Q: What are the target and the starting binder?

A: The target is a DsrE family protein from a Euryarchaeota archaeon: MAKALFLILTGKENAARADLGLISASRSVERKRYDDLKVVFFGASEEYITELSGPALDAFKILYNAGAVDSACIAVAERLGKKEKLESMGIKLLPSGERIAHYVNDGYQVISF

The binder is an antibody Fv, with each chain numbered sequentially: VH: QVQLVQSGAEVKKPGSSVKVSCKASGGSSGSNLISWVRQAPGQGLEWMGWIMEVWESANYAQKFQGRVIITADESSNTAYMELNSLKSEDTAVYYCAKELYYSEYEDDDVEEIYDPIWGQGTMVTVSS VL: DIVLTQTPLSLPVSLGDQASISCRSSQSILPGYGDLDFHWYLQKPGQSPKLLIYKISNRASGVPDRFSGSGSGTDFTLKISRVEAEDLGVYFCSQERQSNITTFGAGTKLELK

Here is the predicted structure of the unmutated complex.
């Protein structure tokens, strides 16, 4: 089976798309649709995930508990003033360009939201 | 400095339950994840699970699934570990640990910092 | 799940000796990903474990420079250049990151001959 990188870019400006990214990723983990699944948050999603509720929050918890949440971008988190909040939530802050390249070079299929 | 203070030792009968508390004090930065680890007499360390209070997420080691409940009370800065259906082999020292983690820039590189803080341990003795 | 195998389980020494403790992981831990969560702890009698080395080779605060960690892939080593009485105790390797599960080695007891 393939390995998937779910790259979640959108936030409140398109919450429906961000939610679908979270929910479809969580369902894919539960159903074991991929040999591995990782999630990287990059952009407006980095603020949005500090405000999740309802089904989107449930999906995030499933992903986090499965070890699927890789990181959010440290540079974006700092610009948004969300570094400390994201770290308090247990989200690692790393250079997203390097994380994406790592997964692509390791044969992950990128699915962006 | 963050300090973790655990509740006192307990003696329990088989089949009962125990609830150990872990109170954090002092300022903090980084992750608010609390882990629970036990150590039977003369044995190694055994991870039981963790909680991230911020969004009420807990994860348990498979060995303890169904018997352990990890909770937290943000208003009192206290985490709890409850172990049910106690057996003599559950006799151990139970530790909590706070997983302090953060990242910083250093000369265009990102450095990850890890500095876990451990509680003093709580002895739980299960005897008939 | 990752299994960590420590050798030896008991290491008798004289003060001033060099000491070397090995830990082998059942799965490769890749460098350069920002997720190399391989650590060493020292537990002295009657005390909680204390972090000694984090992320393979970084000494924790207050740890003397006679302690060093190294390794890559599946093989990791802790070295003590000159054993002192305060170094006696049980050394544990640990790994965290795979599915957010922490795994410990069985421990190595460093003790006087």

Q: Where does the antibody sit?

A: Heavy CDR-H2 lies against target helices bearing Phe60, Lys61, Tyr64, Asn65 and Met89. CDR-H3 reaches target Ile74, Glu78 and the loop from Lys92 to Pro95, while light CDR-L1 meets target Arg99. All the structures and binding outcomes here are computed predictions, not measurements.

Q: Heavy Trp50 rests against target Tyr64, and light Asp37 grazes target Lys92. What does heavy Trp50Leu with light Asp37Phe do to binding?

A: It weakens predicted binding. Phe37 lies against Lys92, but Leu50 finds no steady contact, and heavy Trp55 and Tyr101 lose Tyr64 and Lys92, respectively. Leucine may be too short, though either substitution could be responsible.

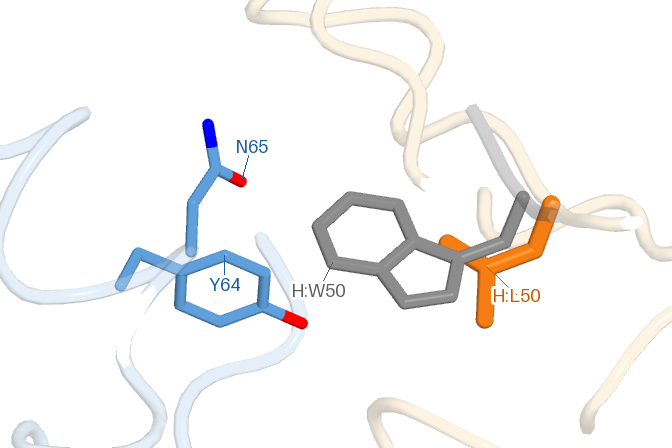
Heavy Trp50Leu near target Tyr64 and Asn65, with the old side chain gray, the new one orange and target residues blue. Here and below, any dashes link polar atoms that lie close in one sampled model; some don't hold up in repeat predictions, and the text doesn't count them.

Q: Heavy Ser103 hydrogen-bonds through its backbone to target Lys83 and Glu87, and also bonds to the backbone of target Leu93. Is the Ser103Pro variant a weaker or stronger partner?

A: Far weaker, by prediction, and no reliable binding arrangement emerges. Proline has neither an amide hydrogen nor a hydroxyl, and it constrains the backbone, so it probably dismantles this network.

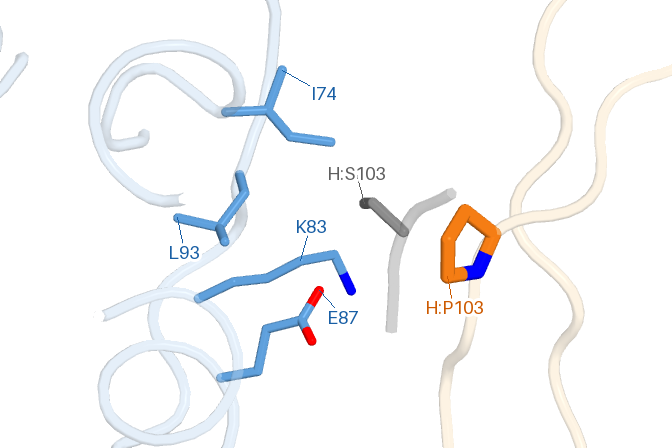
Heavy Ser103Pro, laid onto the earlier pose, with target Ile74, Lys83, Glu87 and Leu93.

Q: Heavy Tyr102 brushes target Glu87. Light Tyr33 leans on target His102 and makes a backbone hydrogen bond to target Arg99. Does heavy Tyr102Val with light Tyr33Gln reduce the hold?

A: Yes, the predicted hold is reduced. Val102 stays peripheral, and Gln33 keeps the backbone bond but loses His102. The missing light-chain ring is a plausible cause, though it is not isolated.

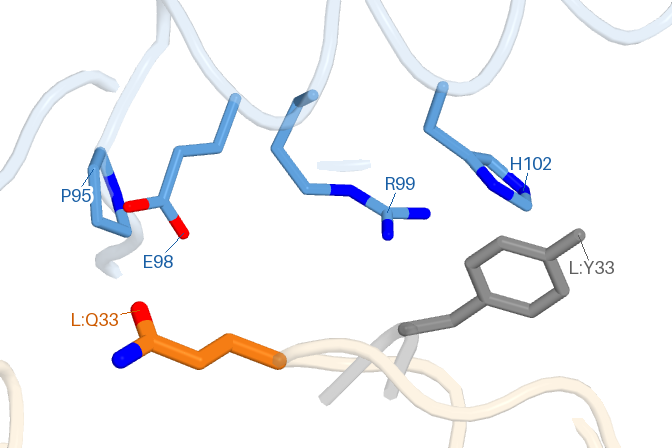
Light Tyr33Gln with target Pro95, Glu98, Arg99 and His102.

Q: Heavy Ser31 skims target Glu87, Ser88 and Gly90, heavy Asn32 bonds backbone to backbone with Ser88, and light Ser99 skims target Asn65 to Gly67. What does heavy Ser31Phe/Asn32Tyr with light Ser99His do?

A: It weakens binding in the model. Phe31 has no lasting contact, Tyr32 trades the bond for packing on Ser88, and His99 only brushes the target. Light Asn100 gains a bond to the Asn65 backbone, but the added rings seem to offer little.

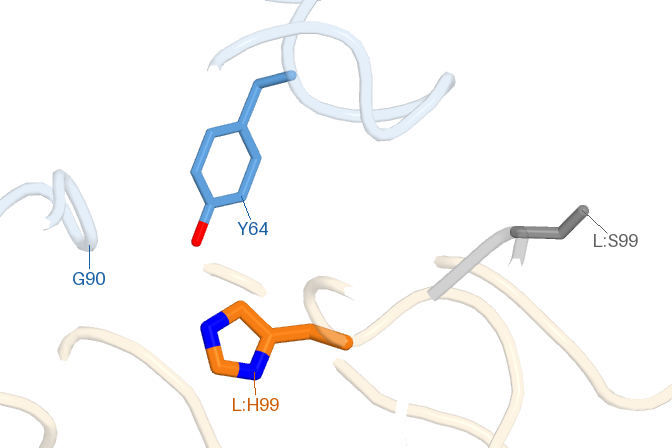
Light Ser99His with target Tyr64 and Gly90, the old binder laid onto the new pose.

Q: Heavy Tyr105 lies against target Ile74 and Glu78 and bonds to the backbone of Ala75. Is Tyr105Arg a weaker or stronger partner?

A: Stronger, the prediction suggests, and it becomes the working design. Arg105 packs against Ile74 and Ala75 and forms a salt bridge with Glu78, while light Tyr33 gains target Leu94, Pro95 and Glu98. Arginine probably suits this spot because its long stem covers nonpolar surface while its tip pairs with the acid.

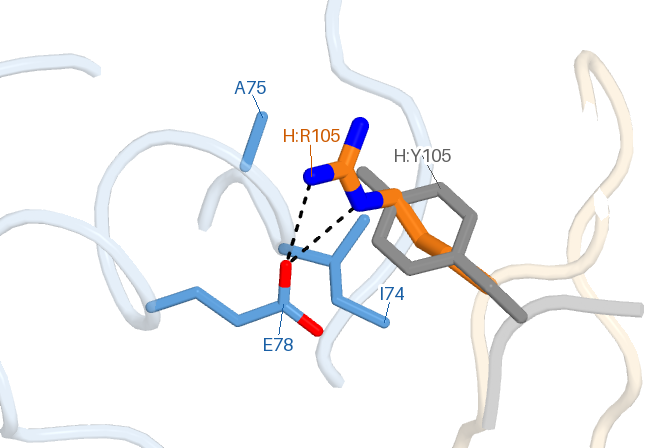
Heavy Tyr105Arg with target Ile74, Ala75 and Glu78.

Q: Heavy Trp50 now contacts target Tyr64 and Asn65, while heavy Tyr102 and Glu104 graze target Glu87 and Ile74, respectively. Does Trp50Ile/Tyr102Phe/Glu104Phe reduce the hold?

A: Yes, the predicted hold is greatly reduced. Ile50 loses steady contact and both phenylalanines stay marginal, despite new packing by heavy Leu33 and Ser57. As with leucine, a shorter residue at 50 misses Tyr64, but the other substitutions may share the blame.

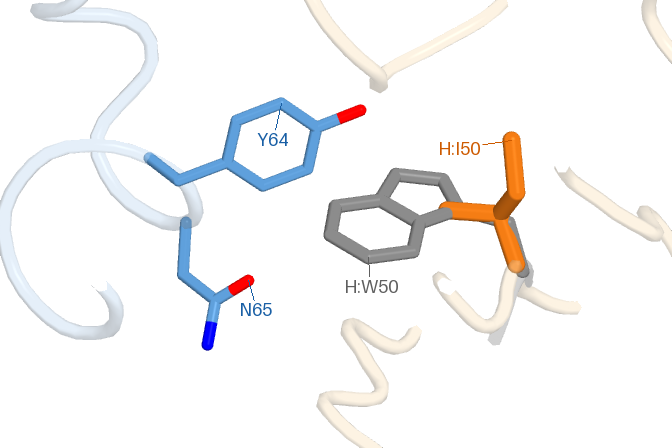
Heavy Trp50Ile with target Tyr64 and Asn65.

Q: Light Ser99 just reaches target Ala66 and Gly67. What does Ser99Arg do to binding?

A: Nothing notable; predicted binding holds steady, and the working design keeps serine. The arginine reaches target Tyr64 and Lys92, but lying near another positive charge may offset that packing.

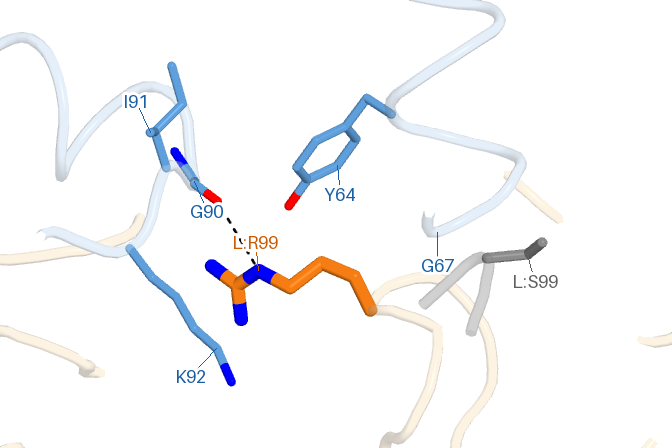
Light Ser99Arg with target Tyr64, Gly67 and Lys92, the old binder laid onto the new pose.

Q: Heavy Asn32 only grazes target Ser88 in the working design. Is Asn32Tyr alone a weaker or stronger partner?

A: Weaker, by prediction. Tyr32 is equally marginal, and heavy Trp55 even gains a bond to the backbone of target Met89, so the contacts do not explain the loss.

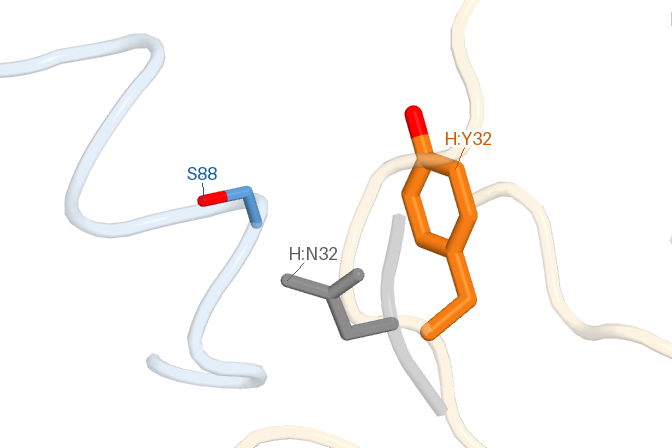
Heavy Asn32Tyr beside target Ser88.

Q: Heavy Val54 contacts target Met89, heavy Glu104 brushes target Ile74, and heavy Glu112 lies on target Leu94. Does Val54Phe/Glu104Tyr/Glu112Gly reduce the hold?

A: Yes, the modelled hold falls sharply. Phe54 adds target Lys85, and Tyr104 bonds to the Leu93 backbone and covers Leu94 and Pro95. But Gly112 loses contact, heavy Ser103 loses its bonds to Lys83 and Glu87, and heavy Arg105 leaves Ala75. The new contacts seem to come at the expense of the CDR-H3 anchors.

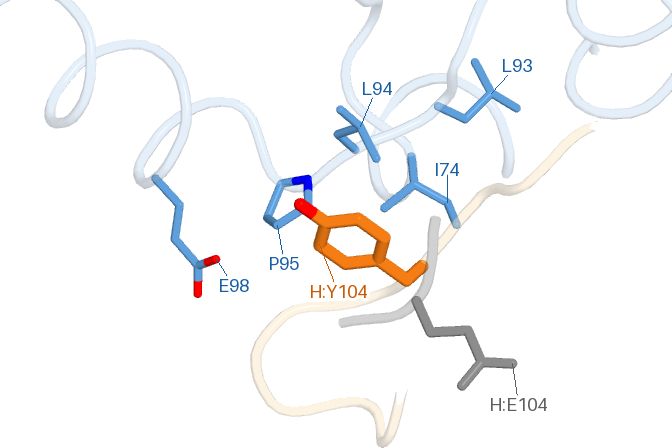
Heavy Glu104Tyr with target Leu93, Leu94 and Pro95, the old binder laid onto the new pose.

Q: Heavy Trp55 covers target Leu57, Phe60, Lys61, Tyr64 and Met89, with a backbone bond to Lys61. Heavy Ser57 bonds to target Asn65. What does Trp55Ile/Ser57Asn do?

A: It strengthens predicted binding, and both substitutions join the working design. Ile55 keeps Leu57, Phe60, Met89 and the backbone bond. Asn57 keeps the Asn65 bond and packs against Lys61. The backbones of heavy Glu56 and Ala58 gain bonds to Lys61 and Asn65, respectively, so the pair may let the loop settle closer.

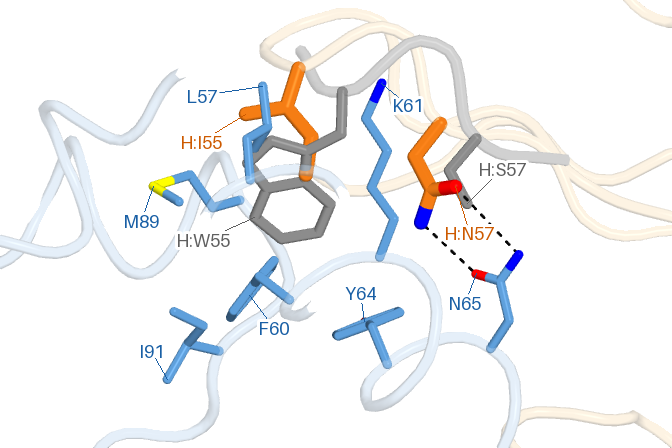
Heavy Trp55Ile/Ser57Asn with target Leu57, Phe60, Lys61, Asn65 and Met89.

Q: Heavy Ile55 now sits against target Leu57, Phe60 and Met89. Is Ile55Glu a weaker or stronger partner?

A: Much weaker, the model indicates. The binder shifts, Glu55 ends up near the like-charged target Glu98, and the backbone bonds from heavy Glu56 and Ala58 vanish. The nonpolar patch probably cannot repay the cost of stripping water from a carboxylate.

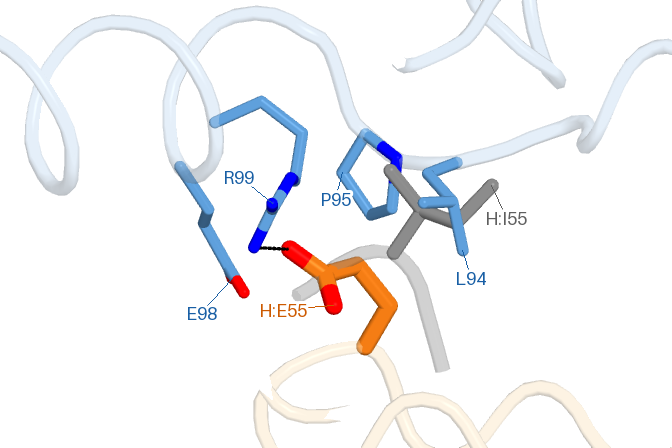
Heavy Ile55Glu with target Leu94, Pro95, Glu98 and Arg99, the old binder laid onto the new pose.

Q: Starting from that same isoleucine and its nonpolar contacts, does heavy Ile55Tyr reduce the hold?

A: Yes, the predicted hold is reduced. Tyr55 contacts target Lys61 and Met89 and keeps its backbone bond, but misses Leu57 and Phe60, which both isoleucine and tryptophan reach. Heavy Glu56 also loses its Lys61 bond. Filling the patch seems to matter more than having a ring.

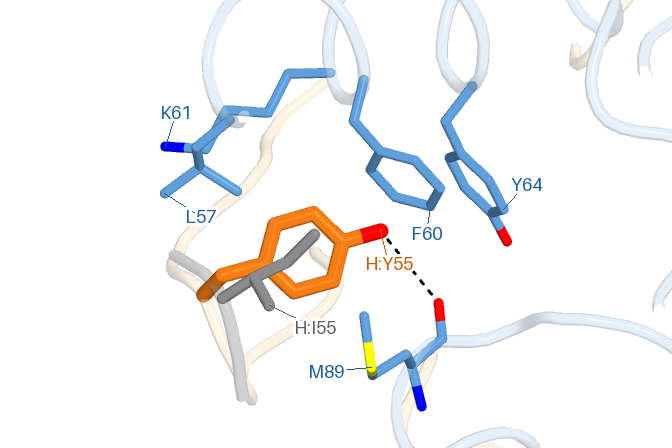
Heavy Ile55Tyr with target Leu57, Phe60, Lys61, Tyr64 and Met89.

Q: Heavy Val54 rests on target Ser88, heavy Asn57 engages target Lys61 and Asn65, and light Gly34 skims target Lys92, Leu94 and Arg99. What does heavy Val54Ile/Asn57Leu with light Gly34Phe do?

A: It weakens computed binding. Ile54 keeps Ser88, and Phe34 has no stable contact. The leucine packs against Lys61 and Tyr64, but its side chain cannot bond to Asn65. Heavy Asn59 picks up an Asn65 bond while heavy Ala58 loses one, and heavy Met52 and Ile55 shed some packing. Losing the polar group at heavy 57 may contribute.

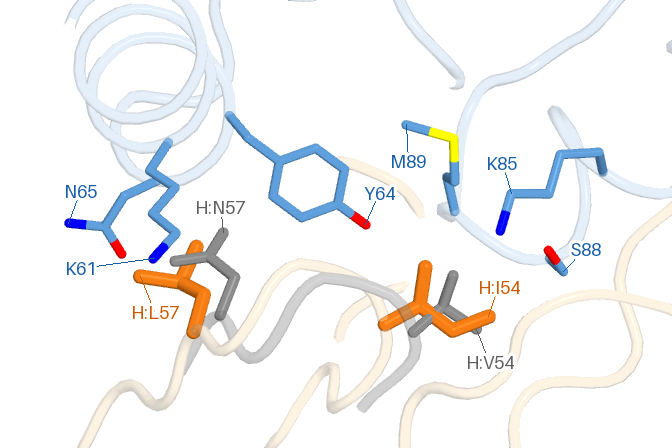
Heavy Val54Ile/Asn57Leu with target Lys61, Tyr64, Asn65 and Ser88.

Q: Heavy Tyr101 leans on target Lys92. Is Tyr101Phe a weaker or stronger partner?

A: Apparently neither, by prediction, so tyrosine stays. Phe101 leans on target Gly90 instead, suggesting that the hydroxyl contributes little.

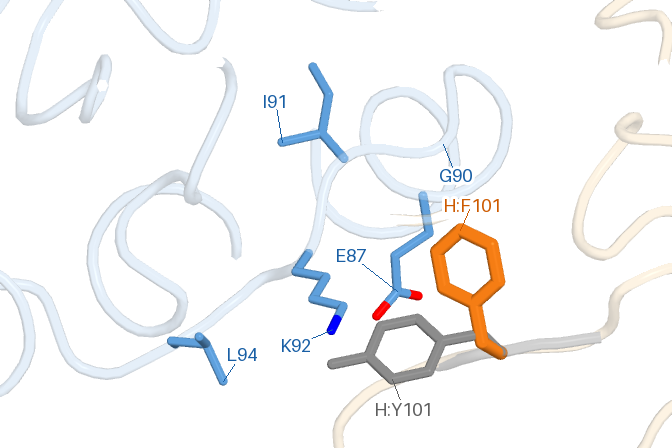
Heavy Tyr101Phe with target Gly90, Ile91 and Lys92.

Q: Does replacing that same tyrosine on Lys92 with a larger ring, heavy Tyr101Trp, reduce the hold?

A: No, the predicted hold is essentially unaffected, and tyrosine stays again. Trp101 retains the Lys92 contact, and heavy Glu112 gains a salt bridge to that lysine. The position seems to accept all three rings about equally.

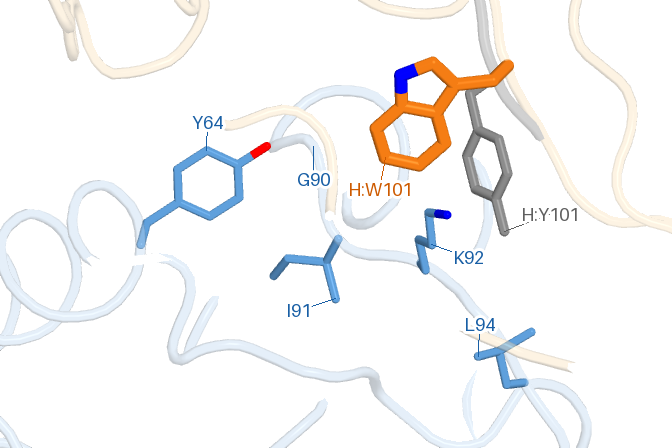
Heavy Tyr101Trp with target Gly90, Lys92 and Leu94.

Q: Heavy Val54 rests on target Ser88, heavy Leu100 has no steady contact, and light Ser99 brushes target Asn65 and Gly67. What does heavy Val54Ser/Leu100Ile with light Ser99Arg do?

A: It strengthens predicted binding, and all three are carried forward. Ser54 hydrogen-bonds to the Ser88 backbone, Ile100 stays off the target, and light Arg99 contacts target Lys92, although light Tyr33 loses its backbone bond. Since the arginine alone was neutral earlier, the new serine bond is a plausible cause, but it is not isolated.

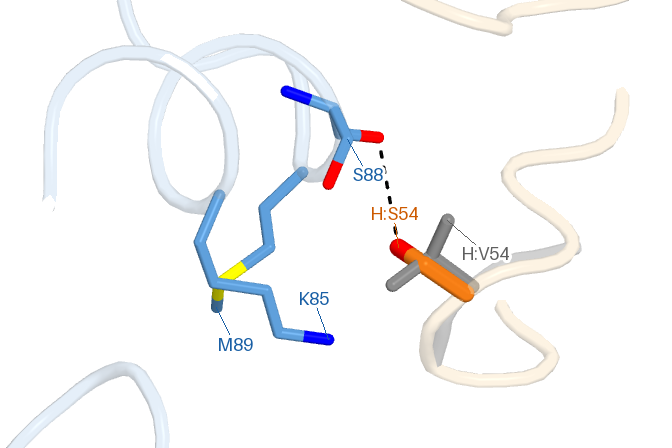
Heavy Val54Ser with target Lys85, Ser88 and Met89.

Q: Heavy Ser29, in CDR-H1, makes no lasting contact with the target. Is Ser29Ile a weaker or stronger partner?

A: Stronger, the model suggests, and it is kept. Ile29 also stays off the target. Elsewhere, heavy Ser54 adds packing on Ser88 and light Tyr33 regains its bond to target Arg99, though light Asp35 approaches the like-charged target Asp70. Any effect is presumably indirect, and the contacts do not reveal how.

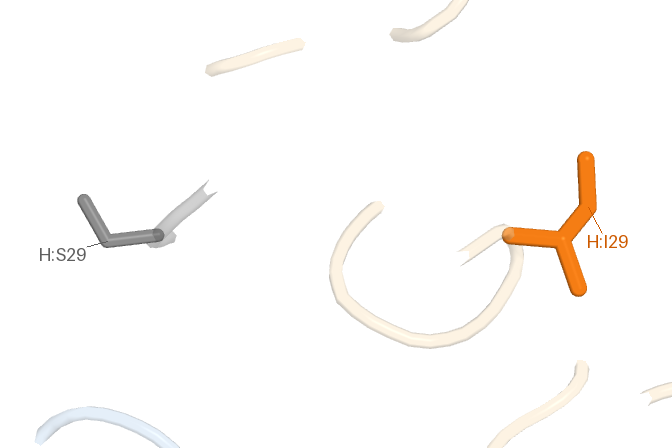
Heavy Ser29Ile, the old binder laid onto the new pose, with no target residue near enough to draw.

Q: Which design is best overall?

A: The one carrying heavy Ser29Ile/Val54Ser/Trp55Ile/Ser57Asn/Leu100Ile/Tyr105Arg and light Ser99Arg. Its interface is confidently modelled, and it is predicted to bind far better than the start: VH: QVQLVQSGAEVKKPGSSVKVSCKASGGSIGSNLISWVRQAPGQGLEWMGWIMESIENANYAQKFQGRVIITADESSNTAYMELNSLKSEDTAVYYCAKEIYYSEREDDDVEEIYDPIWGQGTMVTVSS VL: DIVLTQTPLSLPVSLGDQASISCRSSQSILPGYGDLDFHWYLQKPGQSPKLLIYKISNRASGVPDRFSGSGSGTDFTLKISRVEAEDLGVYFCSQERQRNITTFGAGTKLELK

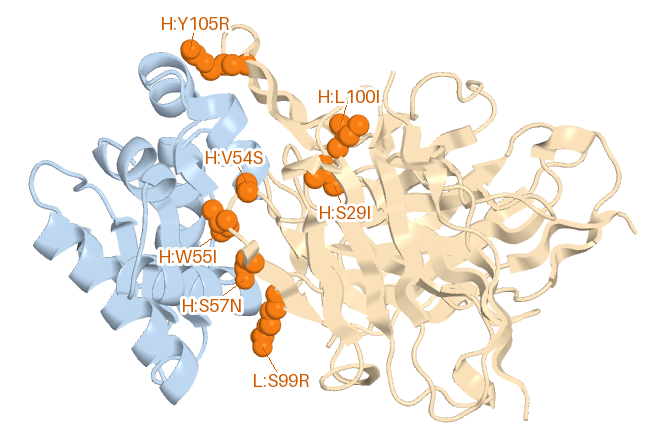
The final complex, with the target pale blue, the binder pale orange and the changed side chains as orange spheres.

Q: What does this target want from a binder?

A: In CDR-H3, the predictions favor serine at heavy 103, bonding to target Lys83, Glu87 and Leu93, and arginine at heavy 105, spanning target Ile74 and Glu78. Heavy 101 accepts any of the three aromatics tried.

In CDR-H2, they favor isoleucine at heavy 55 against target Leu57, Phe60 and Met89. Evidence from combined substitutions also supports small polar residues at heavy 54 and 57, bonding to target Ser88 and Asn65, and keeping heavy Trp50 on target Tyr64, heavy Glu112 by target Lys92 and Leu94, and light Tyr33 near target Pro95. Heavy Ile29 appears to help from a distance.

They disfavor proline at heavy 103, glutamate or tyrosine at heavy 55, and tyrosine at heavy 32. Extra bulk at the rim brings no predicted reward by itself, and new contacts seem a poor trade when established hydrogen bonds are lost.